# Substitutions in a minibinder against a DUF1330 protein

The target is a DUF1330 domain-containing protein from Rhodobacterales: MREYSHVYEKPLTTAAIVATLFGEAAFAEATYLVATISVTECDAYMADYSSVAVPAILSDDSEILVGDTKPMIVEGTYNHNRTVVVKFPSEEAAVGFYGSPEYQVVIPFRHVATNVDTSVLLLAAQLVPPSE

The starting design is a 94-residue helical minibinder: MSKLHKKVRKFVKLLIFLNKMIVRNPDRILKYVKEKKLTLKELYTIYDVSKETLEEYKEIAKKEGETEEDKKLIEELEENIKGLKKVIELVESN

Backbone model:
């Protein structure tokens, strides 16, 4: 059975327009997408997800700061094999990218190649020094 | 070419690549669905987004003057969408 598409209420042009109209007027502080990913099918992750997702990320005003497949564990336990940090110019830009049709269509292919229960994607705010 | 035209073109290229990956690997897609790592809903979402983006791109290209690259991308995405539908039907029949 075909589920009625969410596209009735959230057309692709609307998402693109929102990013254009509001991204530049948003908050001044950078926002970081931090991902700790448990890749279970490396070939599929690279072929089906990364090949599409990386160009999508790089086509915006974002910066991939970290893409580490074997980070050095200094203390504690870390059961992830991919550590990613992407800098966005604002929280609105980061949320807009994650919710964009461009990213949403590739998410299933990240999920097929990873352990979804142990993988985390989060947004963290730029540290703002105390006012003086 | 406008910022919107450039942005939608990039998305069309992404969708072409994604659709080709699916169309060229139907056995792998079927395996993912059988293993419950991918769902029919997700495949239909890609199909619906591809169709909507194609129509948006056609409108933009028509409005701003359709280029040779626009024509090639439109034809290629149309072909890939048809192929994606066949893969969805394969999955539905298995």
């Amino acid at each position: 059975m075909r589920e009625y598409s969410h596209v009735y209420e959230k057309p692709l042009t609307t998402a693109a327009i929102v990013a254009t109209l509001f991204g530049e007027a948003a908050f001044a502080e950078a926002t970081y997408l931090v991902a700790t990913i448990s890749v279970t099918e490396c070939d599929a992750y690279m072929a089906d997800y990364s090949s599409v997702a990386v160009p999508a990320i790089l086509s915006d005003d974002s910066e991939i700061l970290v893409g580490d497949t074997k980070p050095m564990i200094v203390e504690g336990t870390y059961n992830h094999n991919r550590t990613v940090v992407v800098k966005f110019p604002s929280e609105e830009a980061a949320v807009g990218f994650y919710g964009s049709p461009e990213y949403q269509v590739v998410i299933p292919f990240r999920h097929v190649a990873t352990n979804v229960d142990t993988s985390v994607l989060l947004l963290a705010a730029q540290l703002v020094p105390p006012s003086e | 070419m406008s910022k919107l035209h450039k942005k939608v073109r990039k998305f069309v290229k992404l969708l072409i690549f994604l659709n080709k990956m699916i169309v060229r690997n139907p056995d792998r897609i079927l395996k993912y669905v059988k293993e419950k790592k991918l769902t029919l809903k997700e495949l239909y979402t890609i199909y619906d987004v591809s169709k909507e983006t194609l129509e948006e791109y056609k409108e933009i290209a028509k409005k701003e003057g359709e280029t040779e690259e626009d024509k090639k991308l439109i034809e290629e995405l149309e072909e890939n969408i048809k192929g994606l539908k066949k893969v969805i039907e394969l999955v539905e029949s298995n």

The target site is mostly helical, combining nonpolar Val52, Pro101, Val105, Pro108, Phe109 and Val112 with polar Gln104 and His111 and acidic Asp48 and Glu102.

All structures and binding outcomes here are computed, not measured. Each trial makes substitutions in the parent, meaning the best binder so far.

## Trial 1

Phe11 touches target Pro101 and Glu102, Met21 touches target Asp48 and Phe109, and Lys41 has no regular target partner. Should we expect Phe11 to Met, Met21 to Leu and Lys41 to Phe to change binding?

Prediction: Yes, much for the worse. The binder's placement becomes uncertain, and no single substitution can be blamed.

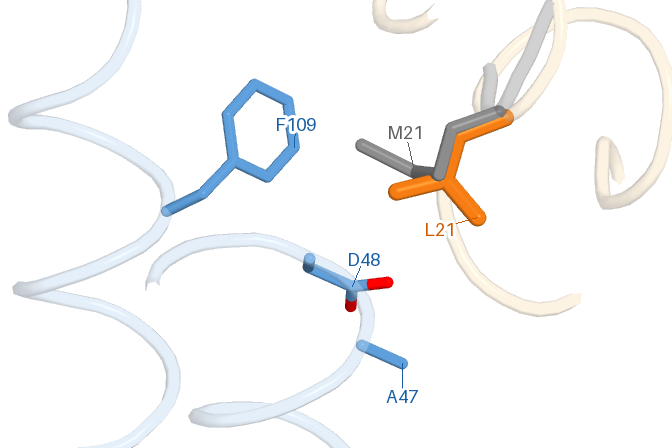
Met21 to Leu on the parent's pose, with the old side chain gray, the new one orange, and target Ala47, Asp48 and Phe109 blue. These views use one predicted model apiece and draw its polar contacts as dashes; the text goes by what most predictions agree on, which may be fewer bonds.

## Trial 2

Neither Lys7 nor Tyr44 consistently touches the target. If Lys7 to Glu and Tyr44 to Asp were the only differences from the parent, would binding stay the same?

Prediction: No, it would fall sharply. The parent's contacts do not explain this.

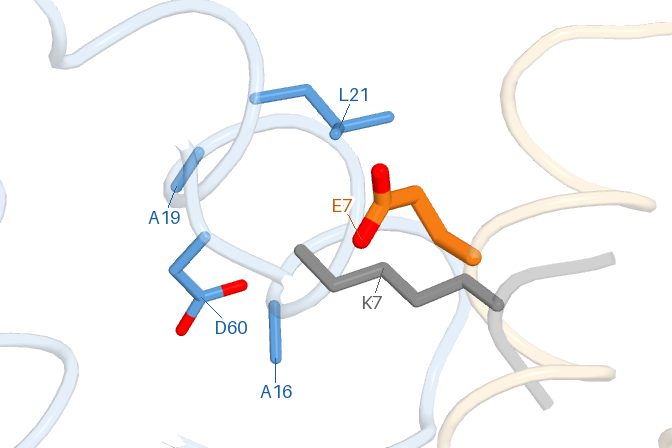
Lys7 to Glu, with target Ala16, Ala19, Leu21 and Asp60.

## Trial 3

Tyr32 hydrogen-bonds to target Asp48 and touches target Val112, Glu42 meets target Pro108, and Ser50 lacks lasting contact. What is the likely effect of Tyr32 to Gly, Glu42 to Ile and Ser50 to Asn?

Prediction: Likely a loss in binding. No reliable complex emerges, perhaps because glycine replaces neither tyrosine's ring nor its hydroxyl.

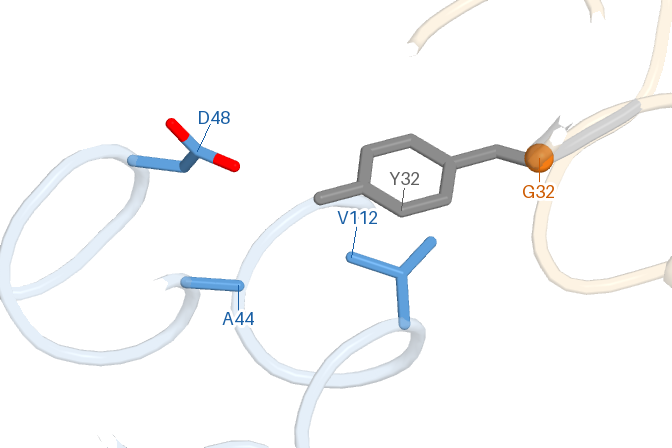
Tyr32 to Gly on the parent's pose, with target Asp48 and Val112.

## Trial 4

Phe11 rests against target Pro101 and Glu102, and Leu18 against target Val105 and Phe109. Does pairing Phe11 to Trp with Leu18 to Gly help, hurt or do neither?

Prediction: It hurts badly, leaving the pose unresolved. Glycine may hollow out the interface and loosen helix 1, while tryptophan may crowd its neighbours.

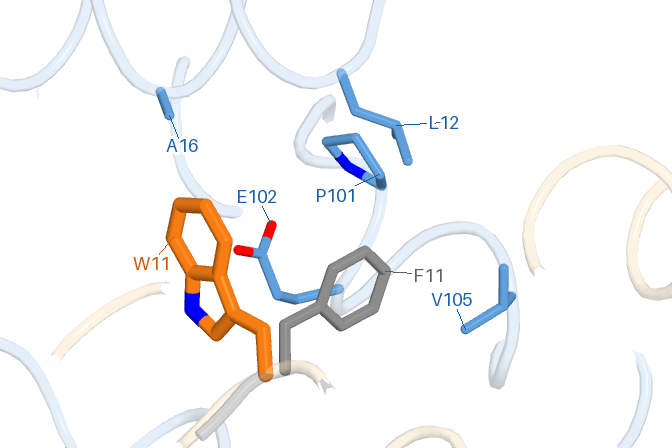
Phe11 to Trp on the parent's pose, with target Pro101, Glu102 and Val105.

## Trial 5

Met21 meets target Asp48 and Phe109, while Lys41 and Glu55 lack regular target partners. Do Met21 to Leu, Lys41 to Gly and Glu55 to Lys reduce affinity?

Prediction: Yes, modelled affinity seems to drop steeply. The docking is doubtful, but branched leucine may fit less well than flexible methionine.

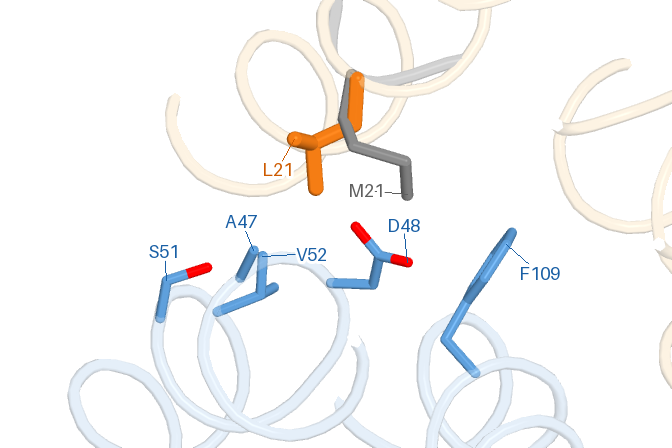
Met21 to Leu on the parent's pose, with target Asp48, Val52 and Phe109.

## Trial 6

Phe17 touches target Ser51 and Val52, while loop residues Lys37 and Leu38 touch target Val112 and Phe109, respectively. Is binding preserved with Phe17 to Tyr, Lys37 to Glu and Leu38 to Lys?

Prediction: No, it is greatly reduced, with no dependable placement. Added polarity probably suits this largely nonpolar surface poorly.

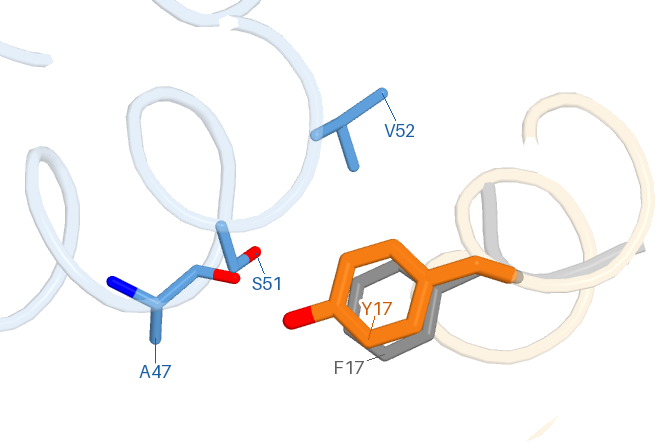
Phe17 to Tyr on the parent's pose, with target Ser51 and Val52.

## Trial 7

Leu14 contacts target Val52, Ile22 contacts target Phe109, and Lys41 has no lasting contact. Should we expect Leu14 to Arg, Ile22 to Val and Lys41 to Pro to change binding?

Prediction: Yes, for the worse. The new contacts are uncertain, but arginine may bury a charge and proline may disturb helix 3.

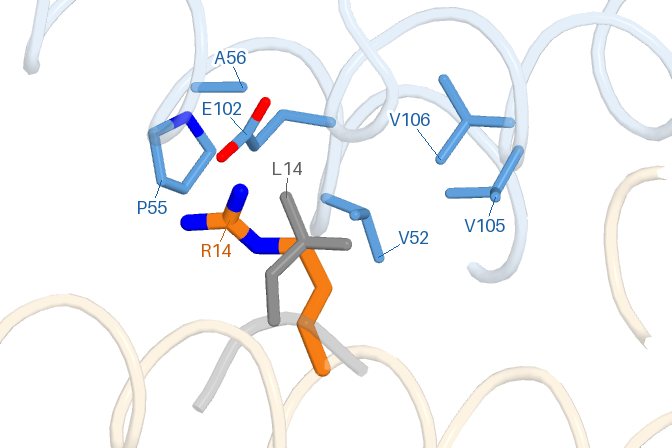
Leu14 to Arg, with target Val52, Glu102 and Val105.

## Trial 8

Ile46 lies against target Val105 and Phe109; Lys3 and Glu52 make no consistent contact. With only Lys3 to Met, Ile46 to Val and Glu52 to Asp, would binding stay the same?

Prediction: No, it would decrease. The pose is unsettled, possibly because valine fills less space against the target.

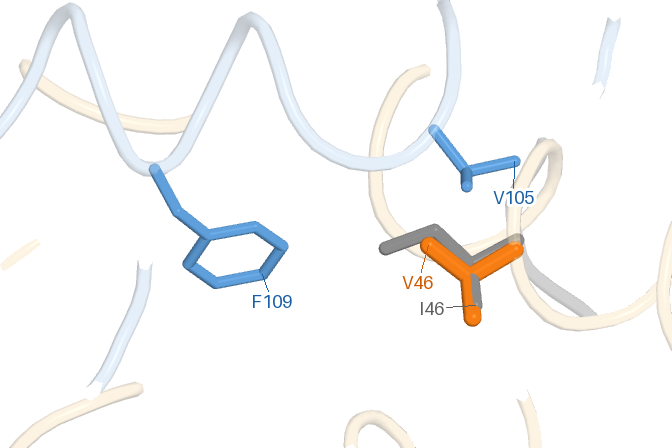
Ile46 to Val, with target Val105 and Phe109.

## Trial 9

Met21 touches target Asp48 and Phe109, Ile46 touches target Val105 and Phe109, and Leu4 lacks regular contact. What is the likely effect of Leu4 to Val, Met21 to Ala and Ile46 to Leu?

Prediction: Likely a large loss in binding. The complex is poorly defined, perhaps because packing around target Phe109 changes in two places.

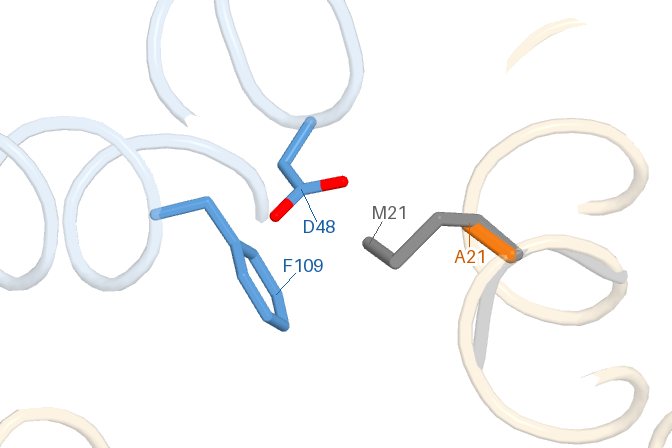
Met21 to Ala on the parent's pose, with target Asp48 and Phe109.

## Trial 10

The binder's own Lys7 and Asp48 do not reliably touch the target. Does pairing Lys7 to Tyr with Asp48 to Glu help, hurt or do neither?

Prediction: It hurts, for reasons the contacts do not reveal.

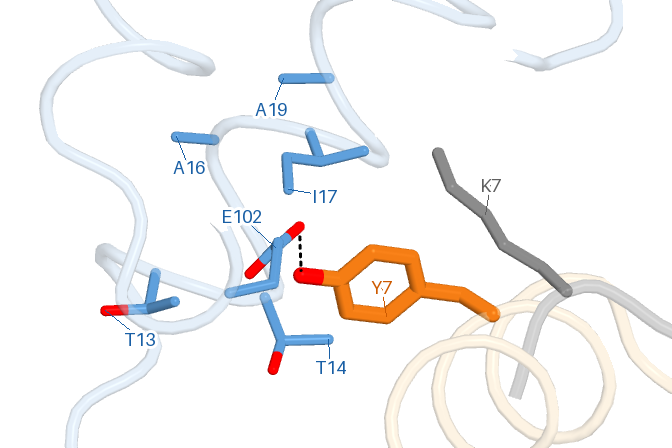
Lys7 to Tyr, with target Thr13, Ala16, Ile17 and Glu102.

## Trial 11

Ile22 meets target Phe109, Tyr32 engages target Asp48 and Val112, and binder Asp48 lacks lasting contact. Do Ile22 to Val, Tyr32 to Met and Asp48 to Lys reduce affinity?

Prediction: Yes, computed affinity seems far lower. No trustworthy pose results; a lost hydrogen bond and thinner packing may contribute.

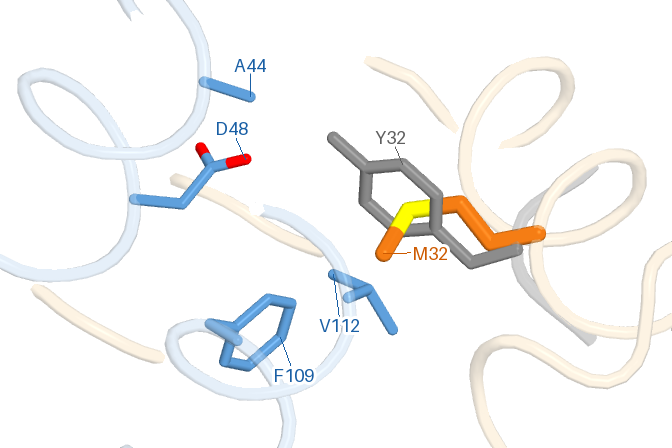
Tyr32 to Met, with target Asp48, Phe109 and Val112.

## Trial 12

The parent is still the starting design, where Met21 touches target Asp48 and Phe109 and Arg24 has no regular target partner. Is binding preserved with Met21 to Lys and Arg24 to Glu?

Prediction: Preserved and greatly improved, so this becomes the parent. Lys21 lies against target Asp48 and forms a salt bridge with it, giving up the Phe109 contact. Glu24 finds no target partner, so the new charge pair is the likelier cause, though neither substitution is tested alone.

The binder also shifts. Leu15 reaches target Val105, Lys37 hydrogen-bonds to the backbone of target Val112, and Leu38 trades target Phe109 for Pro108. Phe17 leaves target Ser51, and Arg28 loses its salt bridge to target Asp48.

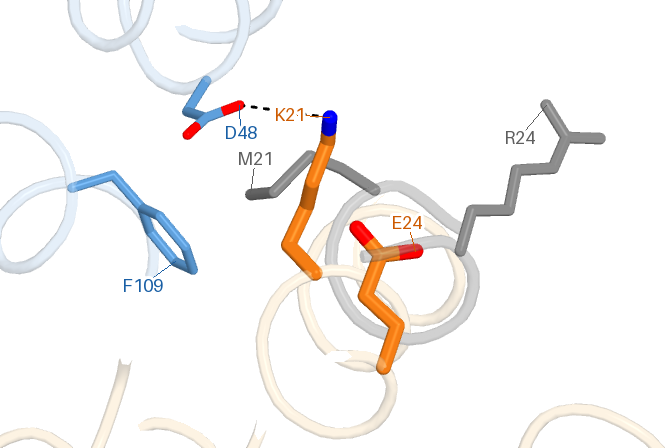
Met21 to Lys and Arg24 to Glu, with target Asp48 and Phe109.

## Trial 13

Phe11 now touches target Pro101, Glu102 and Val105, and Ile46 touches target Val105 and Phe109. Should we expect Phe11 to Tyr and Ile46 to Asn to change binding?

Prediction: Yes, much for the worse. Placement becomes unreliable, plausibly because a hydroxyl and an amide are costly to bury against nonpolar side chains.

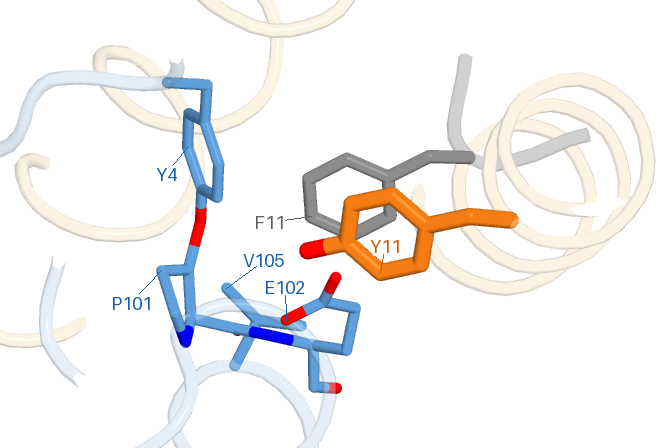
Phe11 to Tyr, with target Pro101, Glu102 and Val105.

## Trial 14

Leu18 and Ile46 both press against target Val105 and Phe109. With only Leu18 to Ala and Ile46 to Gly, would binding stay the same?

Prediction: No, it would fall sharply, with no clear docking position. Cutting back both side chains probably leaves the hydrophobic patch uncovered.

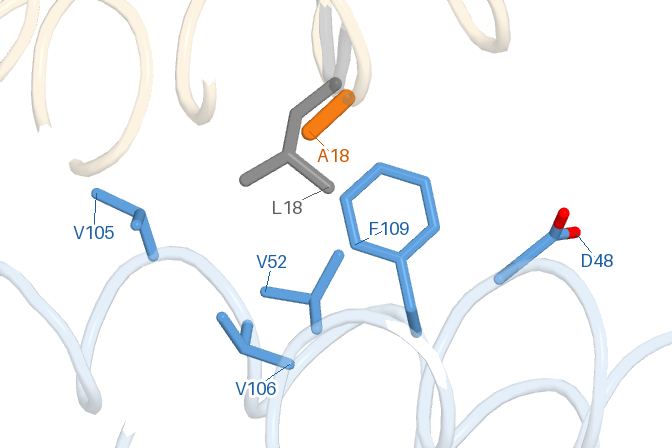
Leu18 to Ala on the parent's pose, with target Val52, Val105 and Phe109.

## Trial 15

Leu18 contacts target Val105 and Phe109, while Glu79, in helix 4, lacks consistent contact. What is the likely effect of Leu18 to Val and Glu79 to Asp?

Prediction: Likely a gain in binding, and both carry forward. Val18 keeps only target Phe109, and Val49 loses target Pro101. However, Leu14 gains target Glu102, and Arg28 regains its salt bridge to target Asp48. The smaller, still hydrophobic valine may let the interface resettle, though Asp79 could contribute.

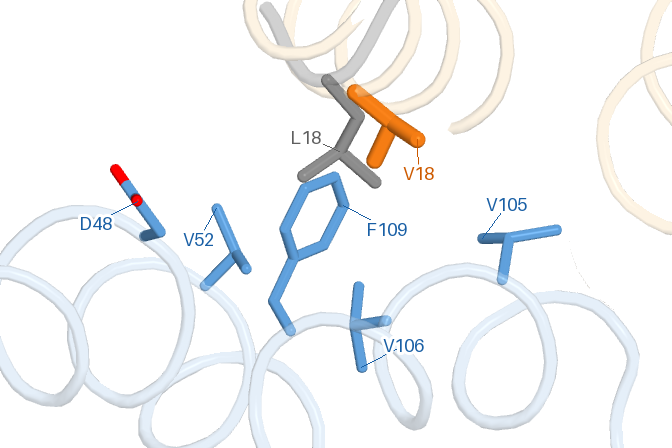
Leu18 to Val, with target Val52, Val105 and Phe109.

## Trial 16

Leu14 touches target Val52 and Glu102, Val18 touches target Phe109, and Thr45 lacks regular contact. Does combining Leu14 to Ile, Val18 to Leu and Thr45 to Val help, hurt or do neither?

Prediction: It helps, and all three are kept. Ile14 holds only target Val52, Leu18 again spans target Val105 and Phe109, and Val45 meets target Gln104. Phe11 picks up target Val105 and Val49 target Pro101, while Arg28's salt bridge disappears. Broader nonpolar packing may outweigh that loss, but the credit cannot be divided.

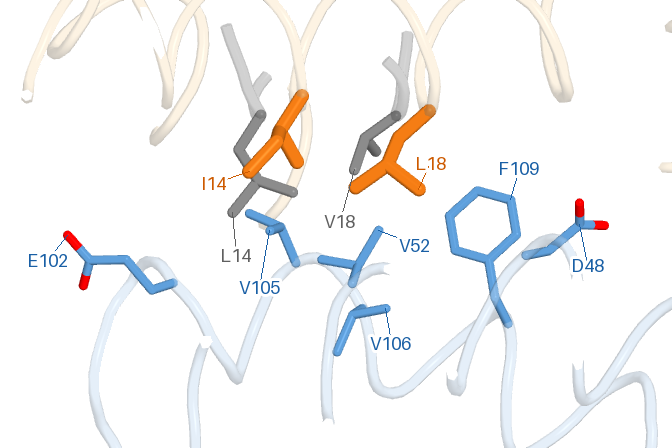
Val18 to Leu and Leu14 to Ile, with target Val52, Glu102, Val105 and Phe109.

## What the target wants

The best design comes from trial 16 and is predicted to bind far better than the start. It carries Leu14 to Ile, Met21 to Lys, Arg24 to Glu, Thr45 to Val and Glu79 to Asp.

Its sequence is: MSKLHKKVRKFVKILIFLNKKIVENPDRILKYVKEKKLTLKELYVIYDVSKETLEEYKEIAKKEGETEEDKKLIEELEDNIKGLKKVIELVESN

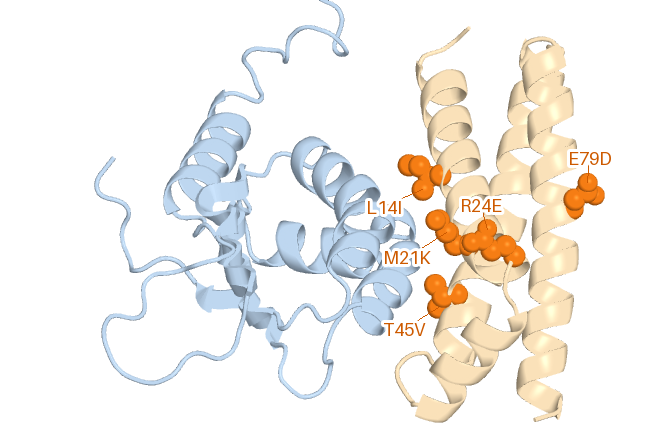
The final complex, with the target pale blue, the binder pale orange and side chains that differ from the start as orange spheres.

The predictions favor hydrophobic cover for target Val105 and Phe109, supplied by binder Phe11, Leu15, Leu18, Ile22, Ile46 and Val49; valine also serves at position 18. Around this centre, Ile14 and Phe17 cover target Val52, Val45 meets target Gln104, and Tyr32, Lys37 and Leu38 gather at target Val112. The favored polar contacts are a lysine at position 21 paired with target Asp48, and hydrogen bonds from Lys37 to the target Val112 backbone and from Glu42 to target His111.

The predictions disfavor variants with glycine or alanine at interface positions, or with added polarity at binder positions 11, 14, 17, 38 or 46. Every variant replacing Phe11, Ile22, Tyr32 or Ile46 fares worse. Because substitutions always come in groups, these preferences for individual positions remain inferences.